Scientist: The site on this target, a bacterial RidA family protein, has one tryptophan, exposed on a strand. I want to know what a nanobody should set against it and its surroundings. Here are the sequences.
Target: MSKEHFNPPSLFQSLAHGFSQAVSSGPGRTVYISGQTAWNAEREIVGGNDLERQTHEAFRNLKTAIEEARGTIDDIVAIRIYVVNYDSKAGSIVGKVLRQYFNAPKPPASTWVGVQALASPDFLIEIEAVAVIE
Starting nanobody: QVQLQESGGGLVQAGGSLRLSCAASGNIISRGWNGWYRQAPGKEREFVASINPEGILAYADSVKGRFTISRDNAKNTVYLQMNSLKPEDTAVYYCAVIVLDDNDPFMSNEYWGQGTQVTVSS

Computed backbone of the complex, before any changes:
Amino acid sequence: MSKEHFNPPSLFQSLAHGFSQAVSSGPGRTVYISGQTAWNAEREIVGGNDLERQTHEAFRNLKTAIEEARGTIDDIVAIRIYVVNYDSKAGSIVGKVLRQYFNAPKPPASTWVGVQALASPDFLIEIEAVAVIE
Amino acid sequence: QVQLQESGGGLVQAGGSLRLSCAASGNIISRGWNGWYRQAPGKEREFVASINPEGILAYADSVKGRFTISRDNAKNTVYLQMNSLKPEDTAVYYCAVIVLDDNDPFMSNEYWGQGTQVTVSS
């Protein structure tokens, strides 16, 4: 009937880290959300060269995009996070911010990848998402 | 080594209330993901409630509005206030604290209590 989140005990405990092992959606309107970066409407970087600040802005922009489609952050079923020159310390920074937006029991599925560069040299992070609005 | 001790379980009539406590022997409650799980006979362990490291609360749909998670960092204790209890809430309740590594997003230390029985009679 509705969206389900799967976190089998045979897989590591991802809920504490802000994501589910799998998410299935029920019927609804699927929204594909372009990757969000730390640009404002004038294409100026919010947060300078600070990963934490850029991550906050990217999530804020993600929230703005889903709200324009008349959904909420809770309607997001999957995200992909792209981090320039990823290392474990960068990942811990991103994780701290992510857990402010997504929390148990129903966080989205999540994939994080390190990349050499994004479409602008000023981007440290980009976040794409898929939502299903019921 | 840090240990978790649950208390407050017992037998209660449907509609009643119980308050579970989970005391940690070390200073991990304020720094960790604090959660309650439960396991009924013949069922898998299921999530009940949590407080994440950033202080954000979460509840399973089956308990939302009836259960409240809270913590007292000074007492190094997390609580689960359970109101309007139903026979379906009968289970062993486990507390868990998961302390995330500041320098590695997927490294963590997990601490689990021994469980406390909650029985709700009709």
């Amino acid at each position: 009937m509705s969206k389900e989140h799967f976190n089998p005990p045979s897989l590591f405990q991802s809920l504490a880290h802000g994501f589910s092992q799998a998410v299935s959606s029920g019927p609804g309107r699927t929204v594909y959300i372009s990757g969000q970066t730390a640009w404002n409407a004038e294409r100026e970087i919010v947060g300078g060269n600070d990963l934490e600040r850029q991550t906050h802005e990217a999530f804020r922009n993600l929230k703005t995009a889903i709200e324009e489609a008349r959904g909420t952050i809770d309607d997001i079923v999957a995200i992909r996070i792209y981090v320039v020159n990823y290392d474990s310390k960068a990942g811990s920074i991103v994780g701290k911010v992510l857990r402010q937006y997504f929390n148990a029991p129903k966080p989205p599925a999540s994939t994080w990848v390190g990349v050499q560069a994004l479409a602008s040299p000023d981007f440290l992070i980009e976040i794409e998402a898929v939502a299903v609005i019921e | 080594q840090v240990q978790l001790q649950e208390s407050g379980g017992g037998l209660v009539q449907a509609g009643g209330s119980l308050r579970l406590s989970c005391a940690a022997s070390g200073n991990i409650i304020s720094r960790g993901w604090n959660g309650w799980y439960r396991q009924a006979p013949g069922k898998e362990r299921e999530f009940v409630a949590s407080i994440n490291p950033e202080g954000i609360l979460a509840y399973a749909d089956s308990v939302k509005g009836r259960f409240t998670i809270s913590r007292d960092n000074a007492k190094n204790t997390v609580y689960l206030q359970m109101n309007s209890l139903k026979p379906e809430d009968t289970a062993v309740y486990y507390c868990a604290v998961i302390v995330l590594d500041d320098n590695d997003p997927f490294m963590s230390n997990e601490y689990w209590g021994q469980g406390t029985q909650v029985t709700v009679s009709s």

Colleague: The nanobody's third loop covers that residue, the target's Trp112, with Pro105 and Phe106. Nearby, the nanobody's Leu100 lies against the target's His17 and Arg99, and its Glu54 forms a salt bridge with that arginine. Structures and binding effects alike are a prediction model's reasonable guesses; nothing here has been measured.

Scientist: Start in the second loop, with leucine 57 to glycine. The leucine only grazes the target's Asn103. What does losing the side chain do?

Colleague: The mutant ranks level with the parent, which stays as it is. Gly57 still grazes Asn103, so the leucine side chain probably contributes little in this setting.

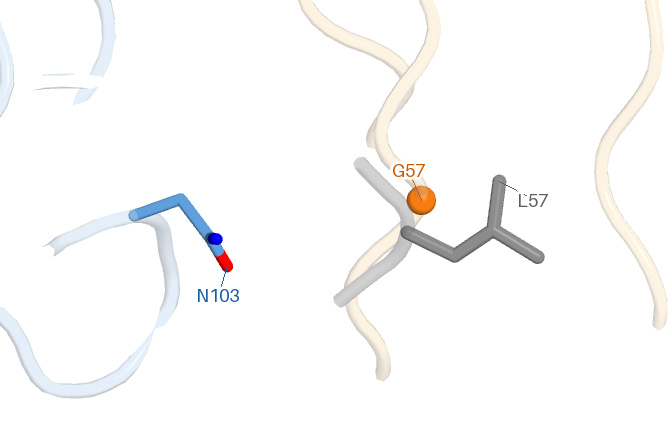
Leucine 57 to glycine in close-up, old side chain gray and new one orange, with the target's Asn103 in blue. Only one of the repeated predictions is pictured each time, with dashes for its possible hydrogen bonds; some don't hold up in repeat predictions, and the text doesn't count them.

Scientist: Next, the third loop: aspartate 102 to arginine. The aspartate's backbone hydrogen-bonds to the target's Ser92. Does reversing the charge matter?

Colleague: Hardly: predicted affinity is about unchanged, and the parent stays. Arg102 keeps the backbone bond, while neighboring Asp104 loses its packing on the target's Ser88. Since the backbone makes the contact, the side chain's charge may count for little.

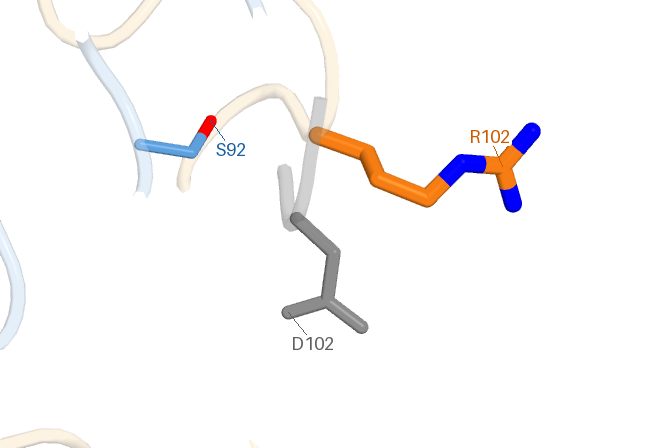
Aspartate 102 to arginine, with the target's Ser92.

Scientist: Back to the second loop, with isoleucine 56 to glutamate. The isoleucine packs on the target's Gln100 and Asn103, and its backbone bonds to Asn103. What does a negative charge do there?

Colleague: In silico, the mutant performs on par with the parent, so the swap isn't kept. Glu56 makes only light contact with Arg99, Gln100 and Asn103. Nanobody residues Asn52 and Glu54 lose their polar contacts with Arg99, while Phe47 gains packing on the target's Leu15. The contacts don't show why this evens out.

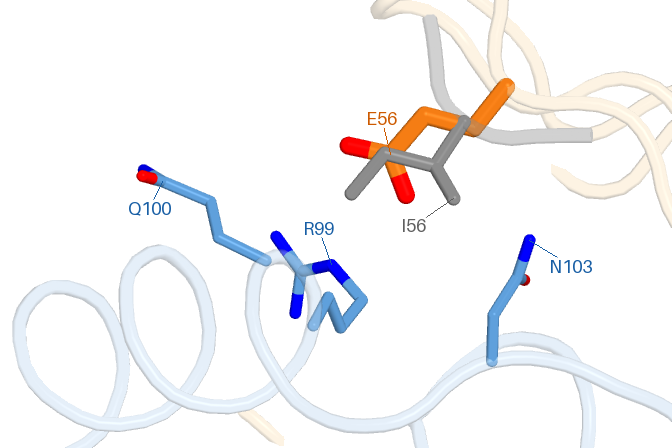
Isoleucine 56 to glutamate, with the target's Arg99, Gln100 and Asn103.

Scientist: Now a double mutant: tyrosine 59 to leucine and isoleucine 98 to aspartate. Tyr59, at the end of the second loop, brushes the target's Pro105. Ile98, in the third, packs on Gln13 and Ala16. How does the pair fare?

Colleague: It is a poorer predicted binder, and the parent stands. The model gives no reliable placement for either new residue, so no contacts can be compared. A charge replacing a greasy side chain at 98 is a plausible cause, but the swaps aren't separated.

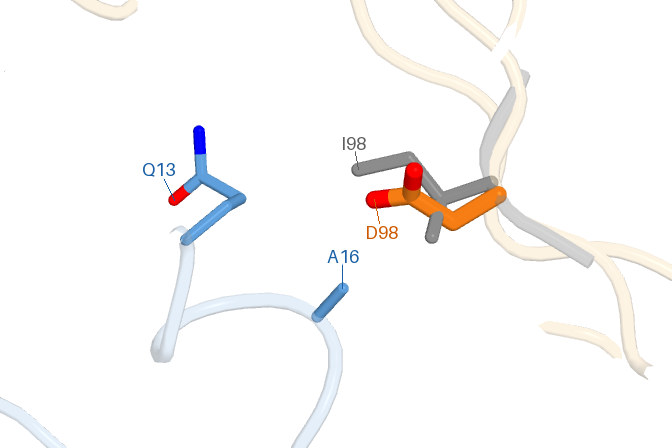
Isoleucine 98 to aspartate, the mutant laid onto the earlier design's pose, with the target's Gln13 and Ala16.

Scientist: Asparagine 103 to aspartate, then. This third-loop residue bonds through its backbone to the target's Ser88. Lys89 is next door. Does a negative charge help?

Colleague: The ranking barely moves, and the parent is retained. Asp103 keeps the backbone bond and adds a salt bridge with Lys89. That attraction makes chemical sense, yet the model expects no clear gain from it.

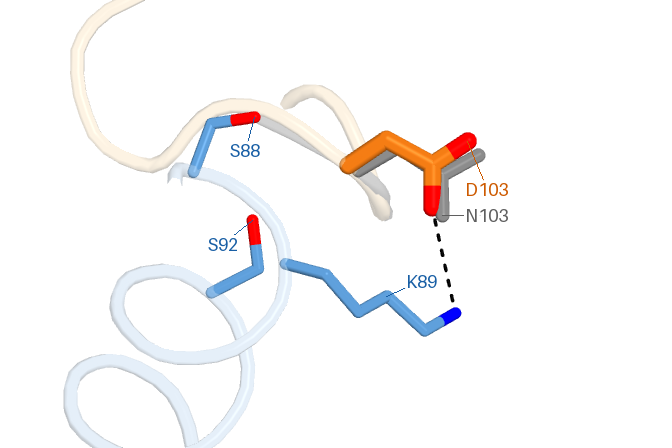
Asparagine 103 to aspartate, with the target's Ser88, Lys89 and Ser92.

Scientist: What about isoleucine 56 to tyrosine? The isoleucine still has its packing on Gln100 and Asn103 and its backbone bond to Asn103.

Colleague: Another tie, so isoleucine stays. Tyr56 packs on Gln100 but loses both contacts with Asn103. The larger aromatic surface against Gln100 may offset that loss.

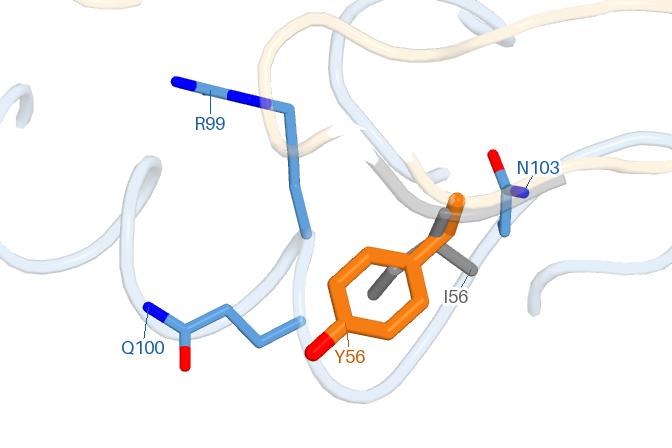
Isoleucine 56 to tyrosine, with the target's Arg99, Gln100 and Asn103.

Scientist: Now one of the residues facing Trp112: proline 105 to alanine. The proline packs on the target's Ser88, Gly91, Ser92 and Trp112, and its backbone bonds to His17.

Colleague: This mutant outperforms the parent in silico and replaces it. Ala105 keeps the bond to His17 and the packing on Gly91 and Trp112, but not the serine contacts. Fewer contacts don't explain a gain; perhaps the smaller side chain simply fits better.

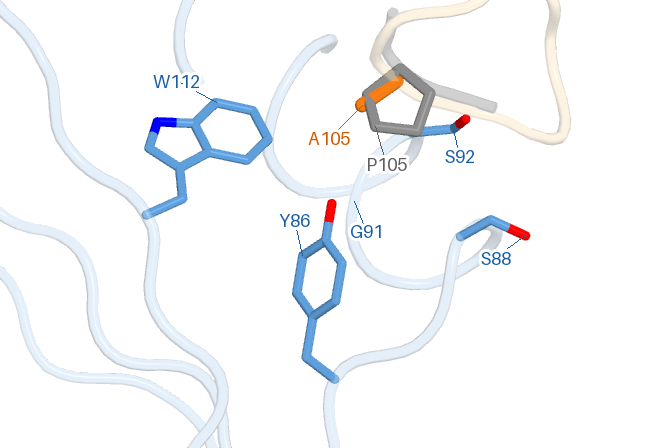
Proline 105 to alanine, with the target's Tyr86, Ser88, Gly91, Ser92 and Trp112.

Scientist: With Ala105 in the parent, try alanine 58 to glycine. That second-loop alanine packs on the target's Ala104.

Colleague: The swap is expected to enhance affinity, so Gly58 joins Ala105 in the parent. Gly58 itself touches Asn103, Ala104 and Pro105 only lightly. Its neighbors do more: Ile56 packs on Asn103, and Leu57 bonds to it through its backbone. Removing even a methyl group may let this stretch settle closer.

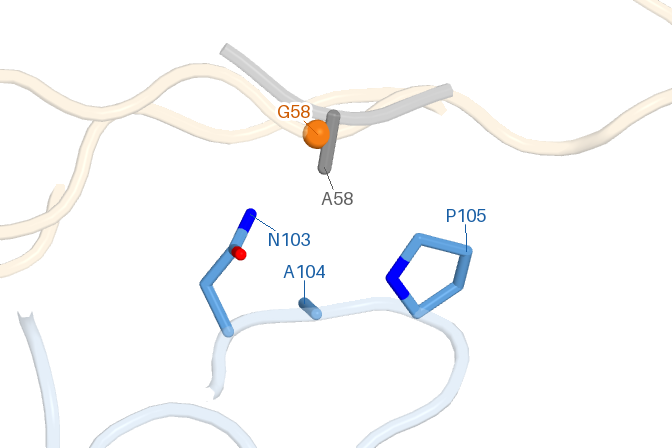
Alanine 58 to glycine, with the target's Asn103, Ala104 and Pro105.

Scientist: Another double: asparagine 52 to lysine with glycine 58 to serine. Asn52's side chain bonds to the backbone of Arg99, and Gly58 has those light contacts.

Colleague: It ranks lower, and the parent is unchanged. Lys52 keeps the Arg99 bond and adds one to Asn103; Ser58 bonds to Ala104's backbone and packs on it. But Glu54 loses its salt bridge with Arg99, and Ile56 and Leu57 lose their Asn103 contacts. A lysine near Arg99 may disturb that charge pairing, though serine's share is unknown.

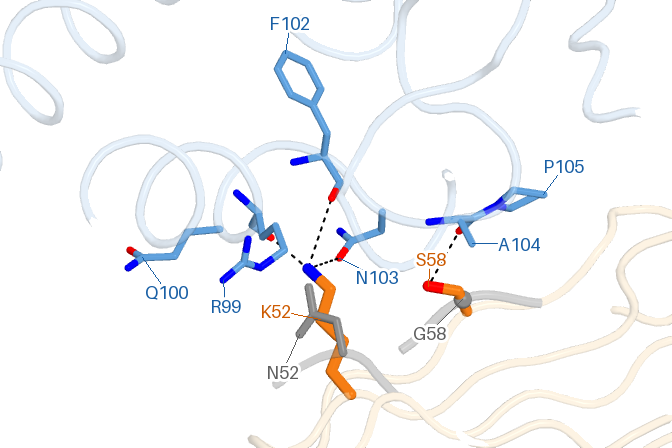
Asparagine 52 to lysine and glycine 58 to serine, with the target's Arg99, Gln100, Phe102, Asn103, Ala104 and Pro105.

Scientist: Leucine 100 to proline, in the third loop? The leucine packs on His17 and Arg99.

Colleague: That swap is expected to reduce affinity, so leucine stays. Pro100 has no lasting contact with the target, although Phe106 picks up packing on His17. The likely cost is the leucine's greasy contact.

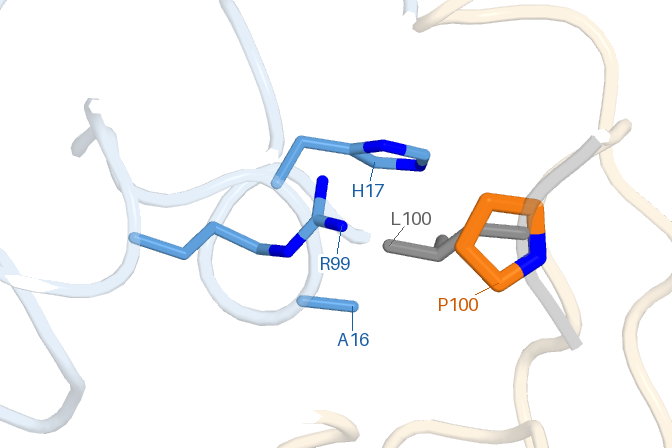
Leucine 100 to proline, with the target's Ala16, His17 and Arg99.

Scientist: Next, tryptophan 33 to phenylalanine plus serine 108 to alanine. Trp33, in the first loop, packs on the target's Leu15 and Ala16; Ser108, in the third, skims His17.

Colleague: The double mutant is a better predicted binder, and both swaps enter the parent. Phe33 keeps its two contacts and adds Ala104; Ala108 still skims His17, and Glu110 now packs on Gln13. A smaller aromatic ring may suit this greasy patch, but the credit can't be divided.

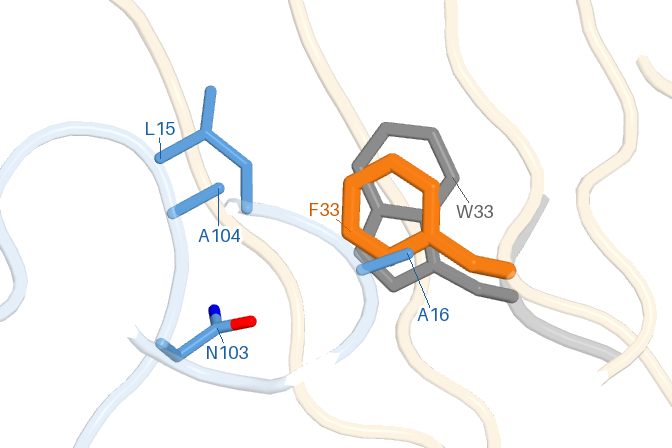
Tryptophan 33 to phenylalanine, with the target's Leu15, Ala16, Asn103 and Ala104.

Scientist: Does isoleucine 56 to tyrosine look different on this parent? Ile56 now packs on Gln100 and Asn103, without a backbone bond.

Colleague: No, the two are predicted to bind about equally well, and isoleucine remains. Tyr56 again holds Gln100 and gives up Asn103, perhaps the same trade as before.

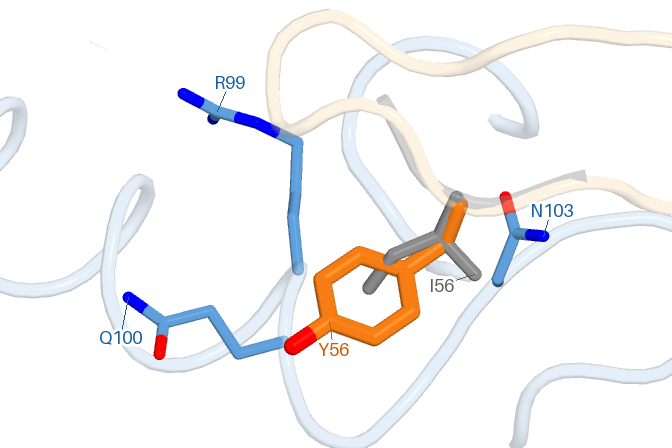
Isoleucine 56 to tyrosine on the updated parent, with the target's Arg99, Gln100 and Asn103.

Scientist: Then phenylalanine 33 to leucine with glycine 58 to proline. Phe33 packs on Leu15, Ala16 and Ala104, while Gly58 lightly touches Asn103, Ala104 and Pro105.

Colleague: It ranks far lower, and neither swap is kept. Neither new residue is placed reliably, so the contacts can't say why. Losing the aromatic ring and stiffening the loop with proline are both suspects.

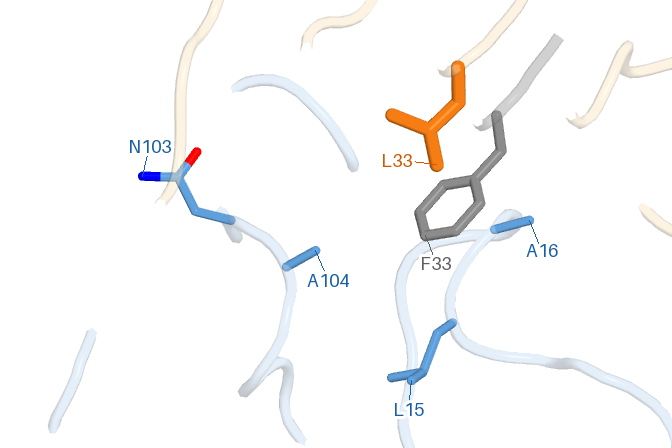
Phenylalanine 33 to leucine, with the target's Leu15, Ala16, Asn103 and Ala104.

Scientist: And leucine 57 to lysine with glycine 58 to serine? Leu57's backbone bonds to Asn103, and Gly58's contacts are as before.

Colleague: The mutant badly underperforms the parent in silico, so both residues stay. Lys57 keeps no stable contact. Ser58 bonds to Ala104's backbone and packs on it, but Phe33 loses its own packing there. Serine's gains evidently don't make up for the rest, though the pair hides which swap hurts more.

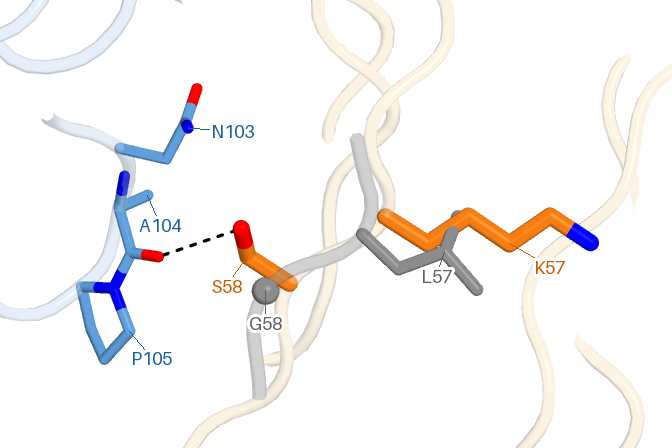
Leucine 57 to lysine and glycine 58 to serine, with the target's Asn103, Ala104 and Pro105.

Scientist: Leucine 100 to glutamine with aspartate 104 to tyrosine, both in the third loop. Leu100 packs on His17 and Arg99; Asp104 lightly touches Ser88 and Ser92.

Colleague: A poorer predicted binder again, and the parent holds. Gln100 bonds to Ala16's backbone, His17 and Arg99, and packs on His17; Tyr104 packs on Ser88, and Glu44 on Pro9. Ala105, however, loses its backbone bond to His17. Polar contacts may not repay the lost greasy one, but tyrosine could also be at fault.

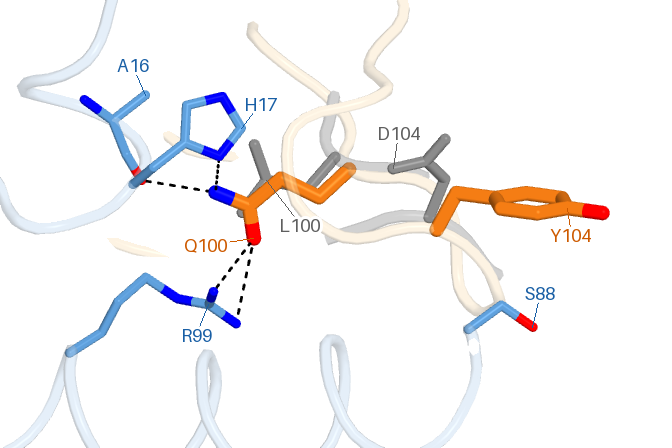
Leucine 100 to glutamine and aspartate 104 to tyrosine, with the target's Ala16, His17, Ser88 and Arg99.

Scientist: So which design comes out on top?

Colleague: The parent carrying Phe33, Gly58, Ala105 and Ala108. It ranks far above the start, with moderate confidence in its modelled interface.
Best design: QVQLQESGGGLVQAGGSLRLSCAASGNIISRGFNGWYRQAPGKEREFVASINPEGILGYADSVKGRFTISRDNAKNTVYLQMNSLKPEDTAVYYCAVIVLDDNDAFMANEYWGQGTQVTVSS

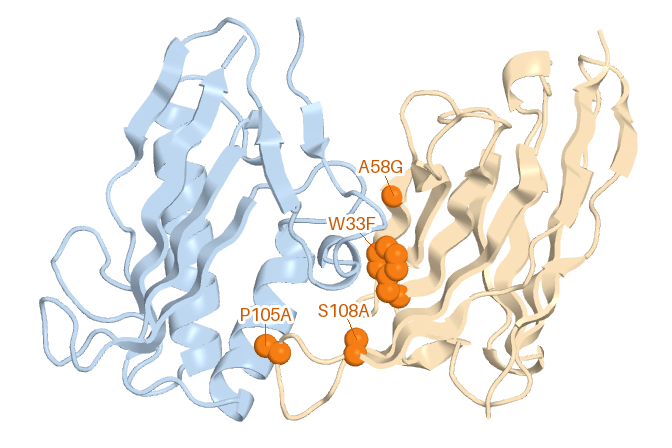
The whole final complex, target pale blue and nanobody pale orange, with side chains that differ from the start as orange spheres.

Scientist: What does this target want from a binder?

Colleague: The predictions favor greasy side chains at three places: an aromatic at 33 against Leu15, Ala16 and Ala104; isoleucine at 98 against Gln13 and Ala16; and leucine at 100 against His17 and Arg99. The case is clearest at 100, where proline alone ranks lower. Phe106, never swapped, covers Trp112, Phe19 and His17.

Opposite charges suit the target's basic residues: Glu54 pairs with Arg99 and Asp61 with Lys106, though neither is tested. Asn52 supports the Arg99 contact, and lysine there appears only in a losing pair.

Small residues are favored at 58 and 105: glycine over alanine, and alanine over proline. Serine or proline at 58 is best avoided, with the caution that each came with another swap. The same caution covers lysine at 57, where glycine was neutral in the starting design.

Positions 102 and 103 work through their backbones and tolerate the side chains tried, and 56 accepts isoleucine or tyrosine equally. Above all, an added hydrogen bond or salt bridge doesn't guarantee a better prediction if it disturbs contacts already in place.